Scientist: A tyrosine on one of the target's strands offers a binder both an aromatic face and a hydroxyl. The target is a Sen15 domain-containing protein from blowflies, named for a subunit of the tRNA-splicing endonuclease.

Its sequence is: MKFLTVIDDFKKLGCNQQAQCAVACRIYLDLILDKKYSSVDKCYDNSLQLLFFKAENIEKKKFIILPSLIVQELDLDIVNKLKRKELNDGSFLLALCDTSSNILYYRLFED

The starting nanobody is: DVQLQASGGGSVQAGGSLRLSCVASQNISRFDIVGWYRQVPGSQRERVALIIGDDTFYAGSVEGRFTISRDNAKNSIYLQMNNLKPEDSAVYYCRAFSRGNYWGQGTQVTVSS

Computed backbone of the complex, before any changes:
């Protein structure tokens, strides 16, 4: 999967922000190539201006995955709004990419 | 409903240290994210330090000088601030996030040259 093809998909979904598209692309490739999710759907919420993923692992468990760059302000109010709009039976994951291209995954809203 | 009370601010000379405390009215182990923010008049609040899971994250301007920690038994979040600089002067706010998004009332830190 080429980086530019994924970026173009995000732009077609309505995302205008290059930084958001770039970090979402890095995390998308990690989910497919390293974490080996069985499906990862690219989503854009126009009212929140937010890229996110709907994913399933090989055990058919569903995830909402929110990509973010750690050096940017994490808007927790928007995270909460997305949870309310997109919550199903699945888990909610925050995926943080640092400046060294390491990606950390955190499960939110559990317990 | 959760209440956060921040304390420990004050006046200190450059190079000095302060320790901020934030006490929650409920068990802080339930929060996904806790942290400290700061604000100078006329600017937006900026992130200083966060704890997410077992990991800590710092603004570049404070890394190596500030240490965030929490003590779940005392329902408290701390910020140890060493080698303070005049640009660290601000109102410091603690924050706790999970289903709700809660802020402390702030504590003033003033660092003089």
């Amino acid at each position: 999967m080429k980086f530019l093809t994924v970026i173009d998909d995000f732009k077609k979904l309505g995302c205008n922000q290059q930084a958001q598209c770039a970090v979402a692309c890095r995390i998308y490739l990690d989910l497919i190539l390293d974490k080996k999710y069985s499906s990862v759907d690219k989503c854009y919420d126009n009212s929140l201006q937010l890229l996110f993923f709907k994913a399933e692992n090989i055990e058919k468990k569903k995830f909402i995955i929110l990509p973010s760059l750690i050096v940017q302000e994490l808007d927790l109010d928007i995270v909460n709004k997305l949870k309310r709009k997109e919550l199903n039976d699945g888990s909610f994951l925050l995926a943080l990419c640092d400046t060294s291209s390491n990606i950390l995954y955190y499960r939110l809203f559990e317990d | 409903d959760v209440q956060l009370q921040a304390s420990g601010g004050g006046s200190v000379q450059a190079g000095g240290s302060l320790r901020l405390s934030c006490v929650a009215s409920q068990n802080i182990s339930r929060f996904d994210i806790v942290g400290w923010y700061r604000q100078v008049p006329g600017s937006q609040r900026e992130r200083v330090a966060l704890i997410i899971g077992d990991d800590t994250f710092y603004a570049g301007s404070v890394e190596g000088r500030f240490t965030i920690s929490r003590d779940n038994a005392k329902n408290s979040i701390y910020l140890q601030m060493n080698n303070l600089k005049p640009e660290d002067s601000a109102v410091y706010y603690c924050r706790a996030f999970s289903r709700g998004n809660y802020w402390g009332q702030g504590t003033q830190v003033t660092v003089s040259s």

How do they meet?

Colleague: That tyrosine is Tyr106, numbering straight along each chain with no antibody scheme. The nanobody's CDR2 lies against it, CDR1 reaches the target's loop at Leu108 and Phe109, and CDR3 meets the helix bearing Leu76, Asp77, Val79 and Asn80. All structures and changes in binding here are computed, and none has been checked by experiment.

Scientist: Take the starting design as the template. What does aspartate 32 to tyrosine do in CDR1?

Colleague: The variant ranks far worse. Asp32 rests against the target's Leu108 and hydrogen-bonds to the backbone of Phe109. With tyrosine there is no reliable binding pose, so its contacts are unknown. A bulky ring probably cannot replace a short carboxylate at that backbone.

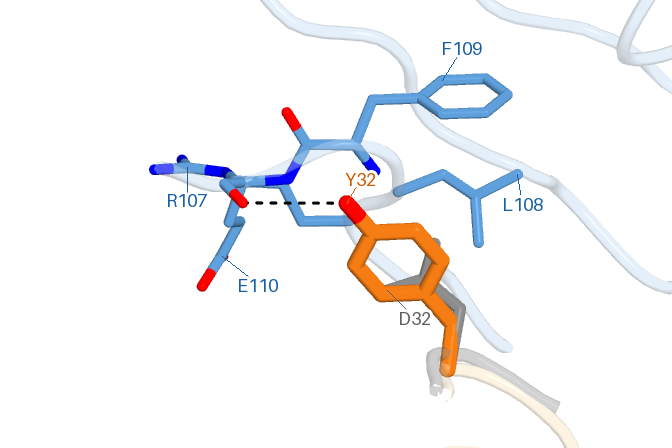
Aspartate 32 to tyrosine near the target's Leu108 and Phe109, with the old side chain gray, the new one orange and target residues blue. Dashes in these pictures mark polar contacts in a single prediction; a bond that most other predictions lack is treated as absent in the text.

Scientist: And phenylalanine 97 to valine, in CDR3?

Colleague: Computed binding drops sharply. Phe97 covers a largely hydrophobic patch of the target, formed by Leu76, Val79, Asn80 and Phe109. The valine variant cannot be placed with confidence, perhaps because its side chain is too short to span the patch.

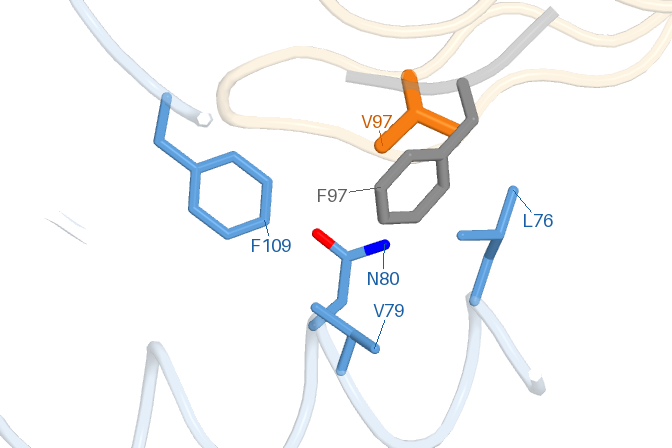
Phenylalanine 97 to valine, with the target's Leu76, Val79, Asn80 and Phe109.

Scientist: What about phenylalanine 57 to glycine together with phenylalanine 97 to tyrosine?

Colleague: That pair ranks much worse, and its pose is uncertain. Glycine removes a CDR2 ring that lies against the target's Ile70, Leu104 and Tyr106, while tyrosine brings a hydroxyl to the hydrophobic patch. Either could be responsible.

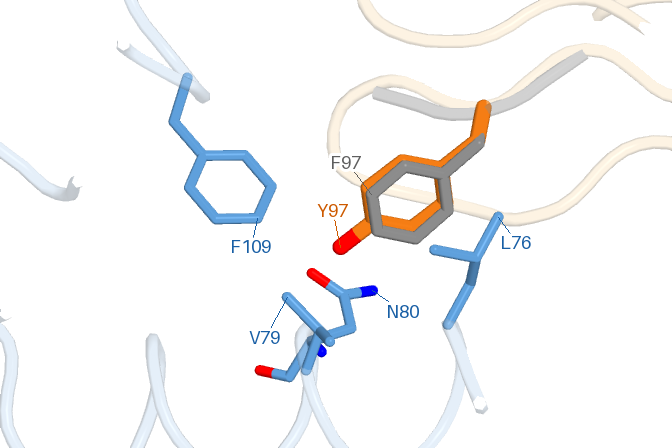
Phenylalanine 97 to tyrosine, overlaid on the template's pose, near the target's Leu76, Val79, Asn80 and Phe109.

Scientist: Suppose we change glycine 53 to arginine, in CDR2.

Colleague: This is predicted to strengthen binding. Glycine only grazes the target's Tyr106, whereas arginine lies along it and hydrogen-bonds to the backbone of Arg107. A long chain with a polar tip seems suited to doing both. The nanobody's framework Arg47 also gains a backbone hydrogen bond with the target's Glu73. This variant becomes the template.

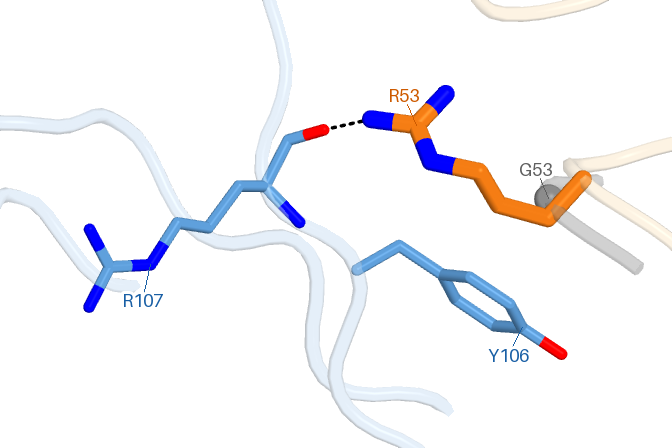
Glycine 53 to arginine beside the target's Tyr106 and Arg107.

Scientist: Close by, how does aspartate 55 to glycine fare?

Colleague: It ranks far worse. Asp55 both touches the target's Tyr106 and forms a hydrogen bond with it. Glycine has no side chain for either job and may also loosen the loop. No dependable pose emerges.

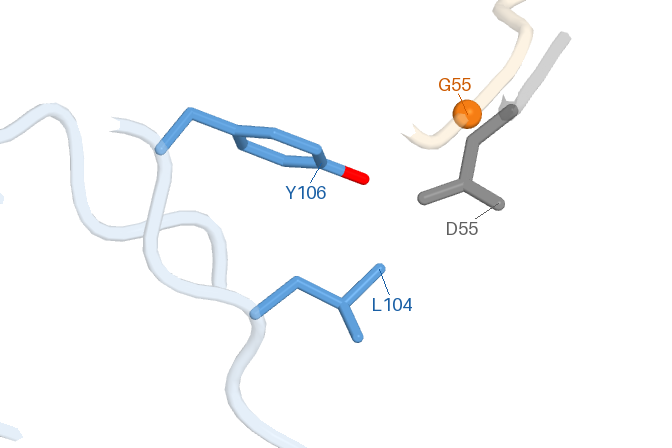
Aspartate 55 to glycine, overlaid on the template's pose, with the target's Leu104 and Tyr106.

Scientist: What happens with isoleucine 28 to threonine plus phenylalanine 97 to leucine?

Colleague: The modelled interaction gets stronger, and both mutations enter the template. Position 28, in CDR1, makes no lasting target contact either way. Leu97 keeps the target's Leu76, Asn80 and Phe109 but lets go of Val79.

The surroundings shift too. The nanobody's Asp32 now leans on Phe109, its Ser98 makes a backbone hydrogen bond with Lys83, and its Arg47 trades Glu73 for the backbone of Leu74. Its Phe57 loses Ile70 and Leu104. Leucine may let the nanobody settle differently, but this variant cannot separate the two mutations.

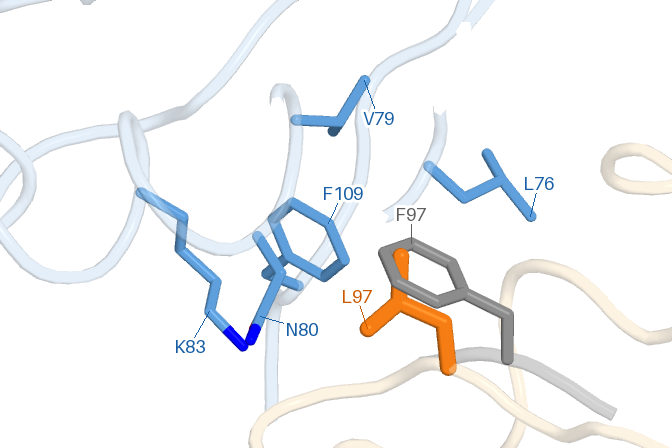
Phenylalanine 97 to leucine among the target's Leu76, Val79, Asn80, Lys83 and Phe109.

Scientist: How about isoleucine 52 to phenylalanine with arginine 95 to lysine?

Colleague: Computed binding falls a long way, with no trustworthy pose. In the template, Ile52 of CDR2 sits against the target's Tyr106, while Arg95 of CDR3 touches Leu76 and forms a salt bridge with Asp77. The ring might crowd the tyrosine, or lysine might lack arginine's reach, despite its matching charge.

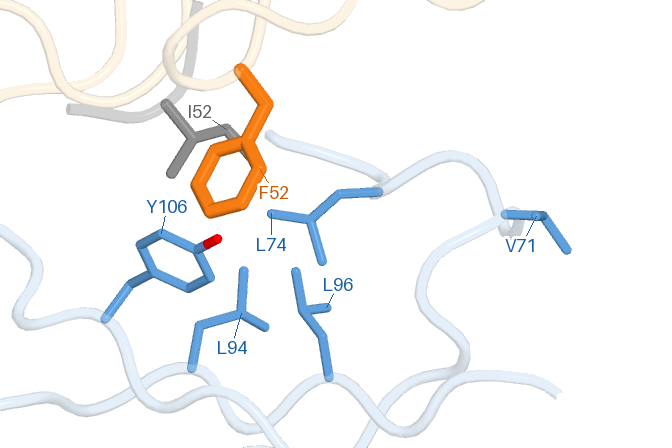
Isoleucine 52 to phenylalanine, with the target's Val71, Leu74, Leu94, Leu96 and Tyr106.

Scientist: Back in CDR1, what does aspartate 32 to methionine give?

Colleague: It is predicted to weaken binding greatly, and the complex cannot be modelled confidently. Methionine is flexible and should suit the target's Leu108 and Phe109, but it is a poor substitute for aspartate's hydrogen bond to the Phe109 backbone. Alongside the tyrosine result, this suggests that a short polar acceptor matters more than hydrophobic bulk.

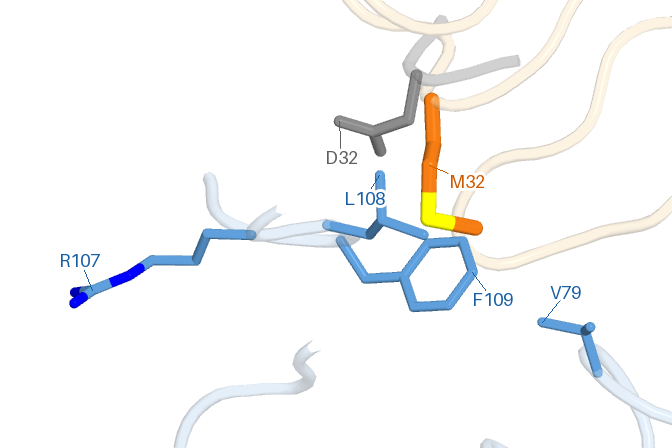
Aspartate 32 to methionine, overlaid on the template's pose, near the target's Arg107, Leu108 and Phe109.

Scientist: In CDR3, what of arginine 99 to glycine and glycine 100 to asparagine together?

Colleague: They rank far worse. Arg99's backbone hydrogen bond with the target's Lys83 disappears, leaving Gly99 with only glancing contacts. Asn100 gains a hydrogen bond to the target's Arg84, and Phe57 regains its lost contacts, but the nanobody's Leu97 leaves Leu76 and its Ser98 loses Lys83. Moving the glycine may reshape the loop.

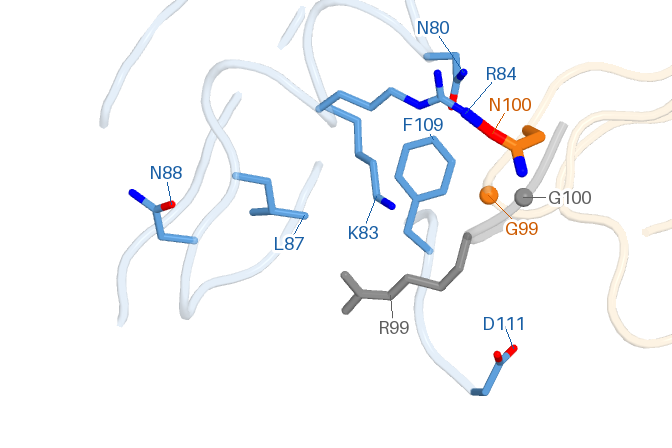
Arginine 99 to glycine and glycine 100 to asparagine, near the target's Asn80, Lys83, Arg84 and Phe109.

Scientist: And asparagine 101 to threonine, one step along?

Colleague: Computed binding goes up. In the template, Asn101 just rests on the target's Asn80. Threonine keeps that contact, adds Leu76 and hydrogen-bonds to Asp77. Its methyl and hydroxyl plausibly match a helix face where hydrophobic and acidic residues are neighbours. The nanobody's Leu97 also reaches Val79, although Ser98 loses its bond with Lys83. Thr101 is carried forward.

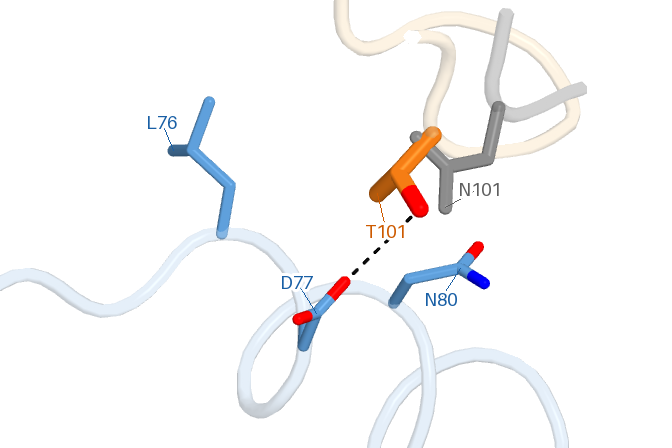
Asparagine 101 to threonine beside the target's Leu76, Asp77 and Asn80.

Scientist: What does aspartate 55 to isoleucine do?

Colleague: The modelled interaction becomes much weaker. Isoleucine still touches the target's Tyr106, but the hydrogen bond is gone. Covering the ring is apparently not enough here.

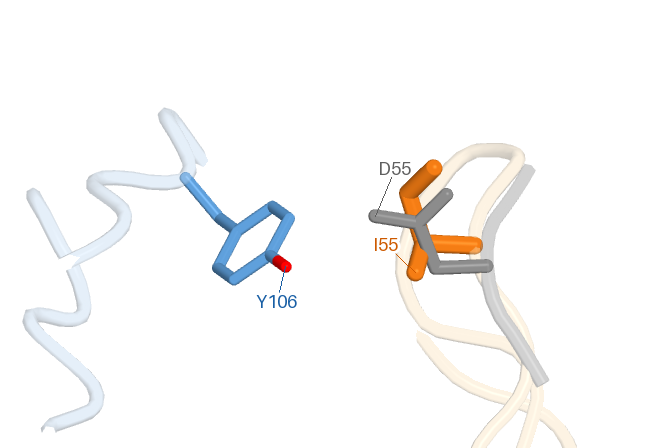
Aspartate 55 to isoleucine next to the target's Tyr106.

Scientist: And arginine 53 to phenylalanine?

Colleague: That ranks far worse. The ring contacts the target's Tyr106, Arg107 and Leu108, but cannot donate arginine's hydrogen bond to the Arg107 backbone. The nanobody's Asp32 also stops leaning on Phe109, and its Leu97 loses Asn80. The wider contact seems not to repay the missing bond and the disturbance.

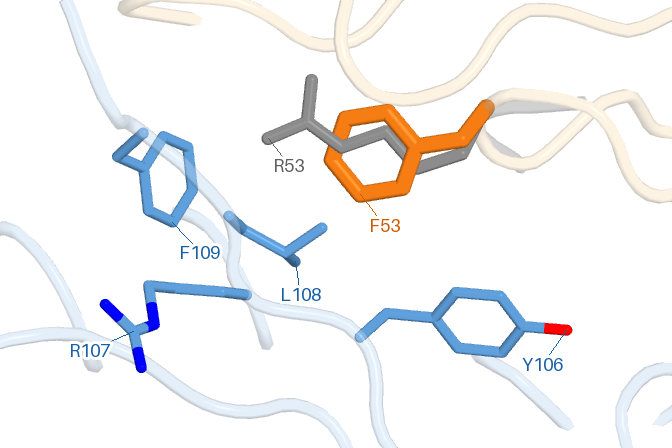
Arginine 53 to phenylalanine, with the target's Tyr106, Arg107, Leu108 and Phe109.

Scientist: How does aspartate 55 to glutamate compare with the template?

Colleague: Computed binding goes down, though less steeply than with glycine or isoleucine. Glutamate keeps both the contact and the hydrogen bond with the target's Tyr106, and the nanobody's Arg53 even picks up Leu108. The contacts don't explain the decline, though the longer chain may be costlier to hold in place.

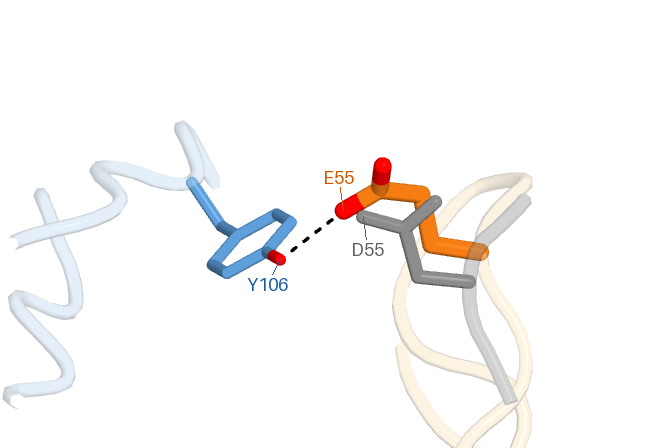
Aspartate 55 to glutamate next to the target's Tyr106.

Scientist: What about glycine 100 to leucine?

Colleague: It is predicted to weaken binding. Glycine brushes the target's Asn80, and leucine only skims Asn80 and Arg84, so its hydrophobic surface finds little to bury against. The nanobody's Arg47 also loses a hydrogen bond to the target's Gln72 backbone. Glycine's flexibility may help CDR3 turn here.

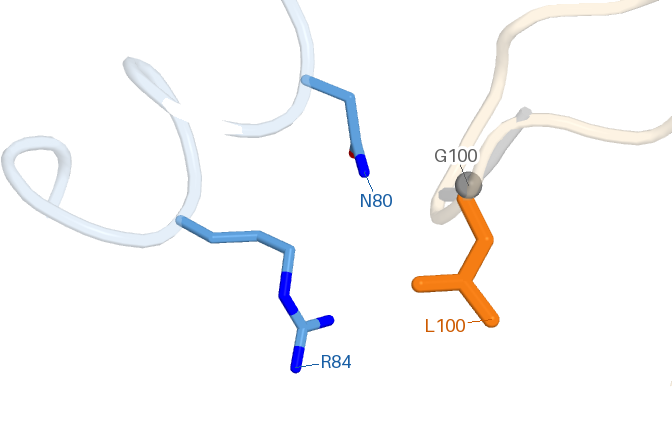
Glycine 100 to leucine near the target's Asn80 and Arg84.

Scientist: Suppose serine 98 to threonine comes with glycine 100 to proline.

Colleague: The variant ranks much worse. Thr98 makes a backbone hydrogen bond with the target's Lys83, which serine only grazes, and Pro100 stays at the fringe. But the nanobody's Thr101 gives up Leu76 and its bond to Asp77, bonding to Asn80 instead. A stiffer loop could pull it out of position, though neither mutation can be blamed alone.

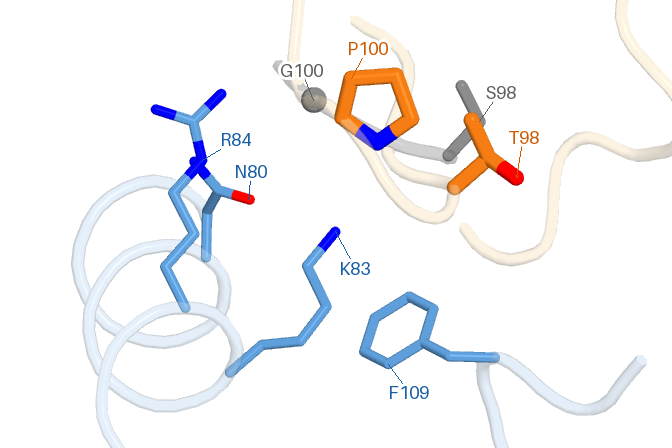
Serine 98 to threonine and glycine 100 to proline, with the target's Asn80, Lys83, Arg84 and Phe109.

Scientist: What follows from arginine 95 to asparagine?

Colleague: The modelled interaction gets weaker. Asparagine still touches the target's Leu76 but, being short and neutral, forms no salt bridge with Asp77. The nanobody's Trp103 hydrogen-bonds to Asp77 and its Thr101 moves against it, which may partly compensate.

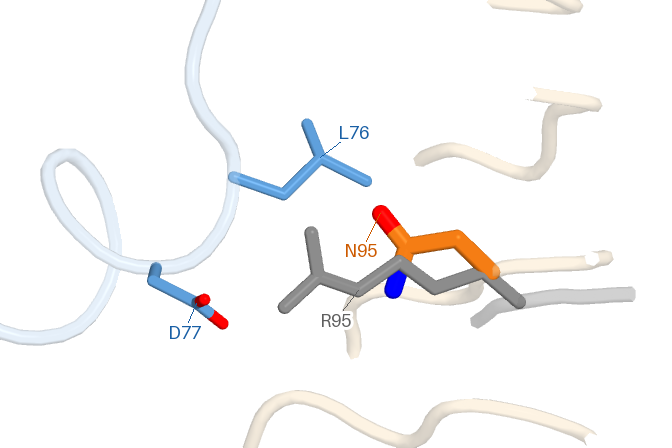
Arginine 95 to asparagine beside the target's Leu76 and Asp77.

Scientist: And leucine 97 to phenylalanine, restoring the starting residue?

Colleague: Computed binding falls sharply. Both side chains touch the target's Leu76, Val79, Asn80 and Phe109, so the differences lie elsewhere. The nanobody's Arg47 trades hydrogen bonds to the Val71 and Leu74 backbone for one to Ile70, and its Asp32 no longer leans on Phe109. The larger ring appears to change how the whole nanobody sits. Since Thr28 is still present, this isolates leucine as the favored residue in this template.

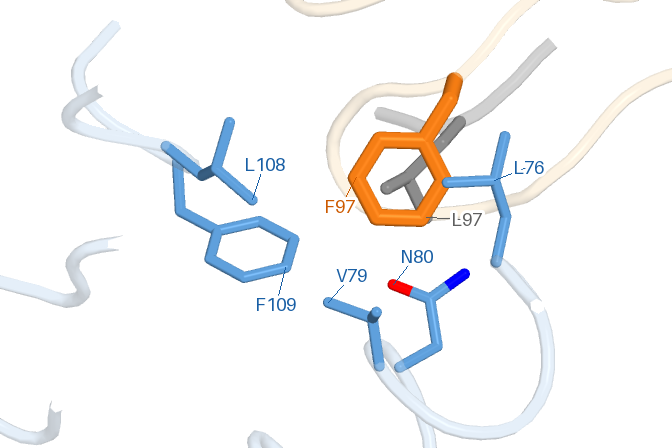
Leucine 97 to phenylalanine among the target's Leu76, Val79, Asn80, Leu108 and Phe109.

Scientist: Which design comes out best overall?

Colleague: The one combining isoleucine 28 to threonine, glycine 53 to arginine, phenylalanine 97 to leucine and asparagine 101 to threonine. It ranks far better than the start, and its predicted interface is confident.

Its sequence is: DVQLQASGGGSVQAGGSLRLSCVASQNTSRFDIVGWYRQVPGSQRERVALIIRDDTFYAGSVEGRFTISRDNAKNSIYLQMNNLKPEDSAVYYCRALSRGTYWGQGTQVTVSS

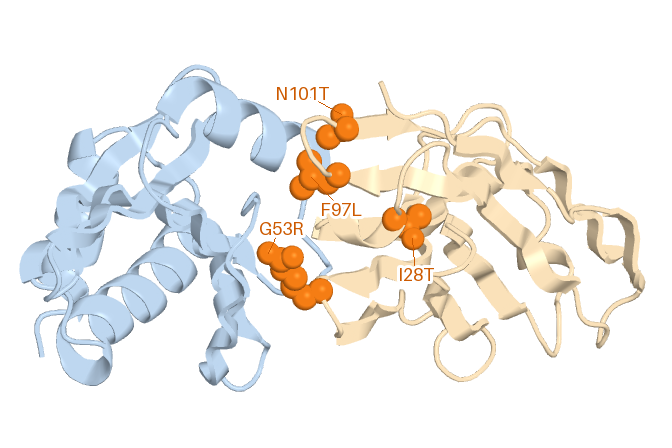
The final complex, with the target pale blue, the nanobody pale orange and side chains that differ from the start as orange spheres.

Scientist: So what does this target want from a binder?

Colleague: Around the target's Tyr106, the predictions favor contact combined with hydrogen bonding. The nanobody's Ile52 lies against the tyrosine, a short acid at 55 bonds to it, and arginine at 53 reaches past it to the Arg107 backbone. Exposed target backbone is also met by the nanobody's Asp32 at Phe109 and its Arg47 at Val71, Gln72 and Leu74.

At the target's helix, they favor a medium-sized hydrophobic residue at nanobody position 97, with leucine preferred over valine or phenylalanine. Arginine at 95 and threonine at 101 each touch the target's Leu76 while offering charge or a hydroxyl to Asp77. Thr28's own contribution is unknown.

The predictions argue against swapping the hydrogen-bonding side chains at 32, 53 and 55 for hydrophobic ones, lengthening the acid at 55, removing the charge at 95, or replacing the glycine at 100.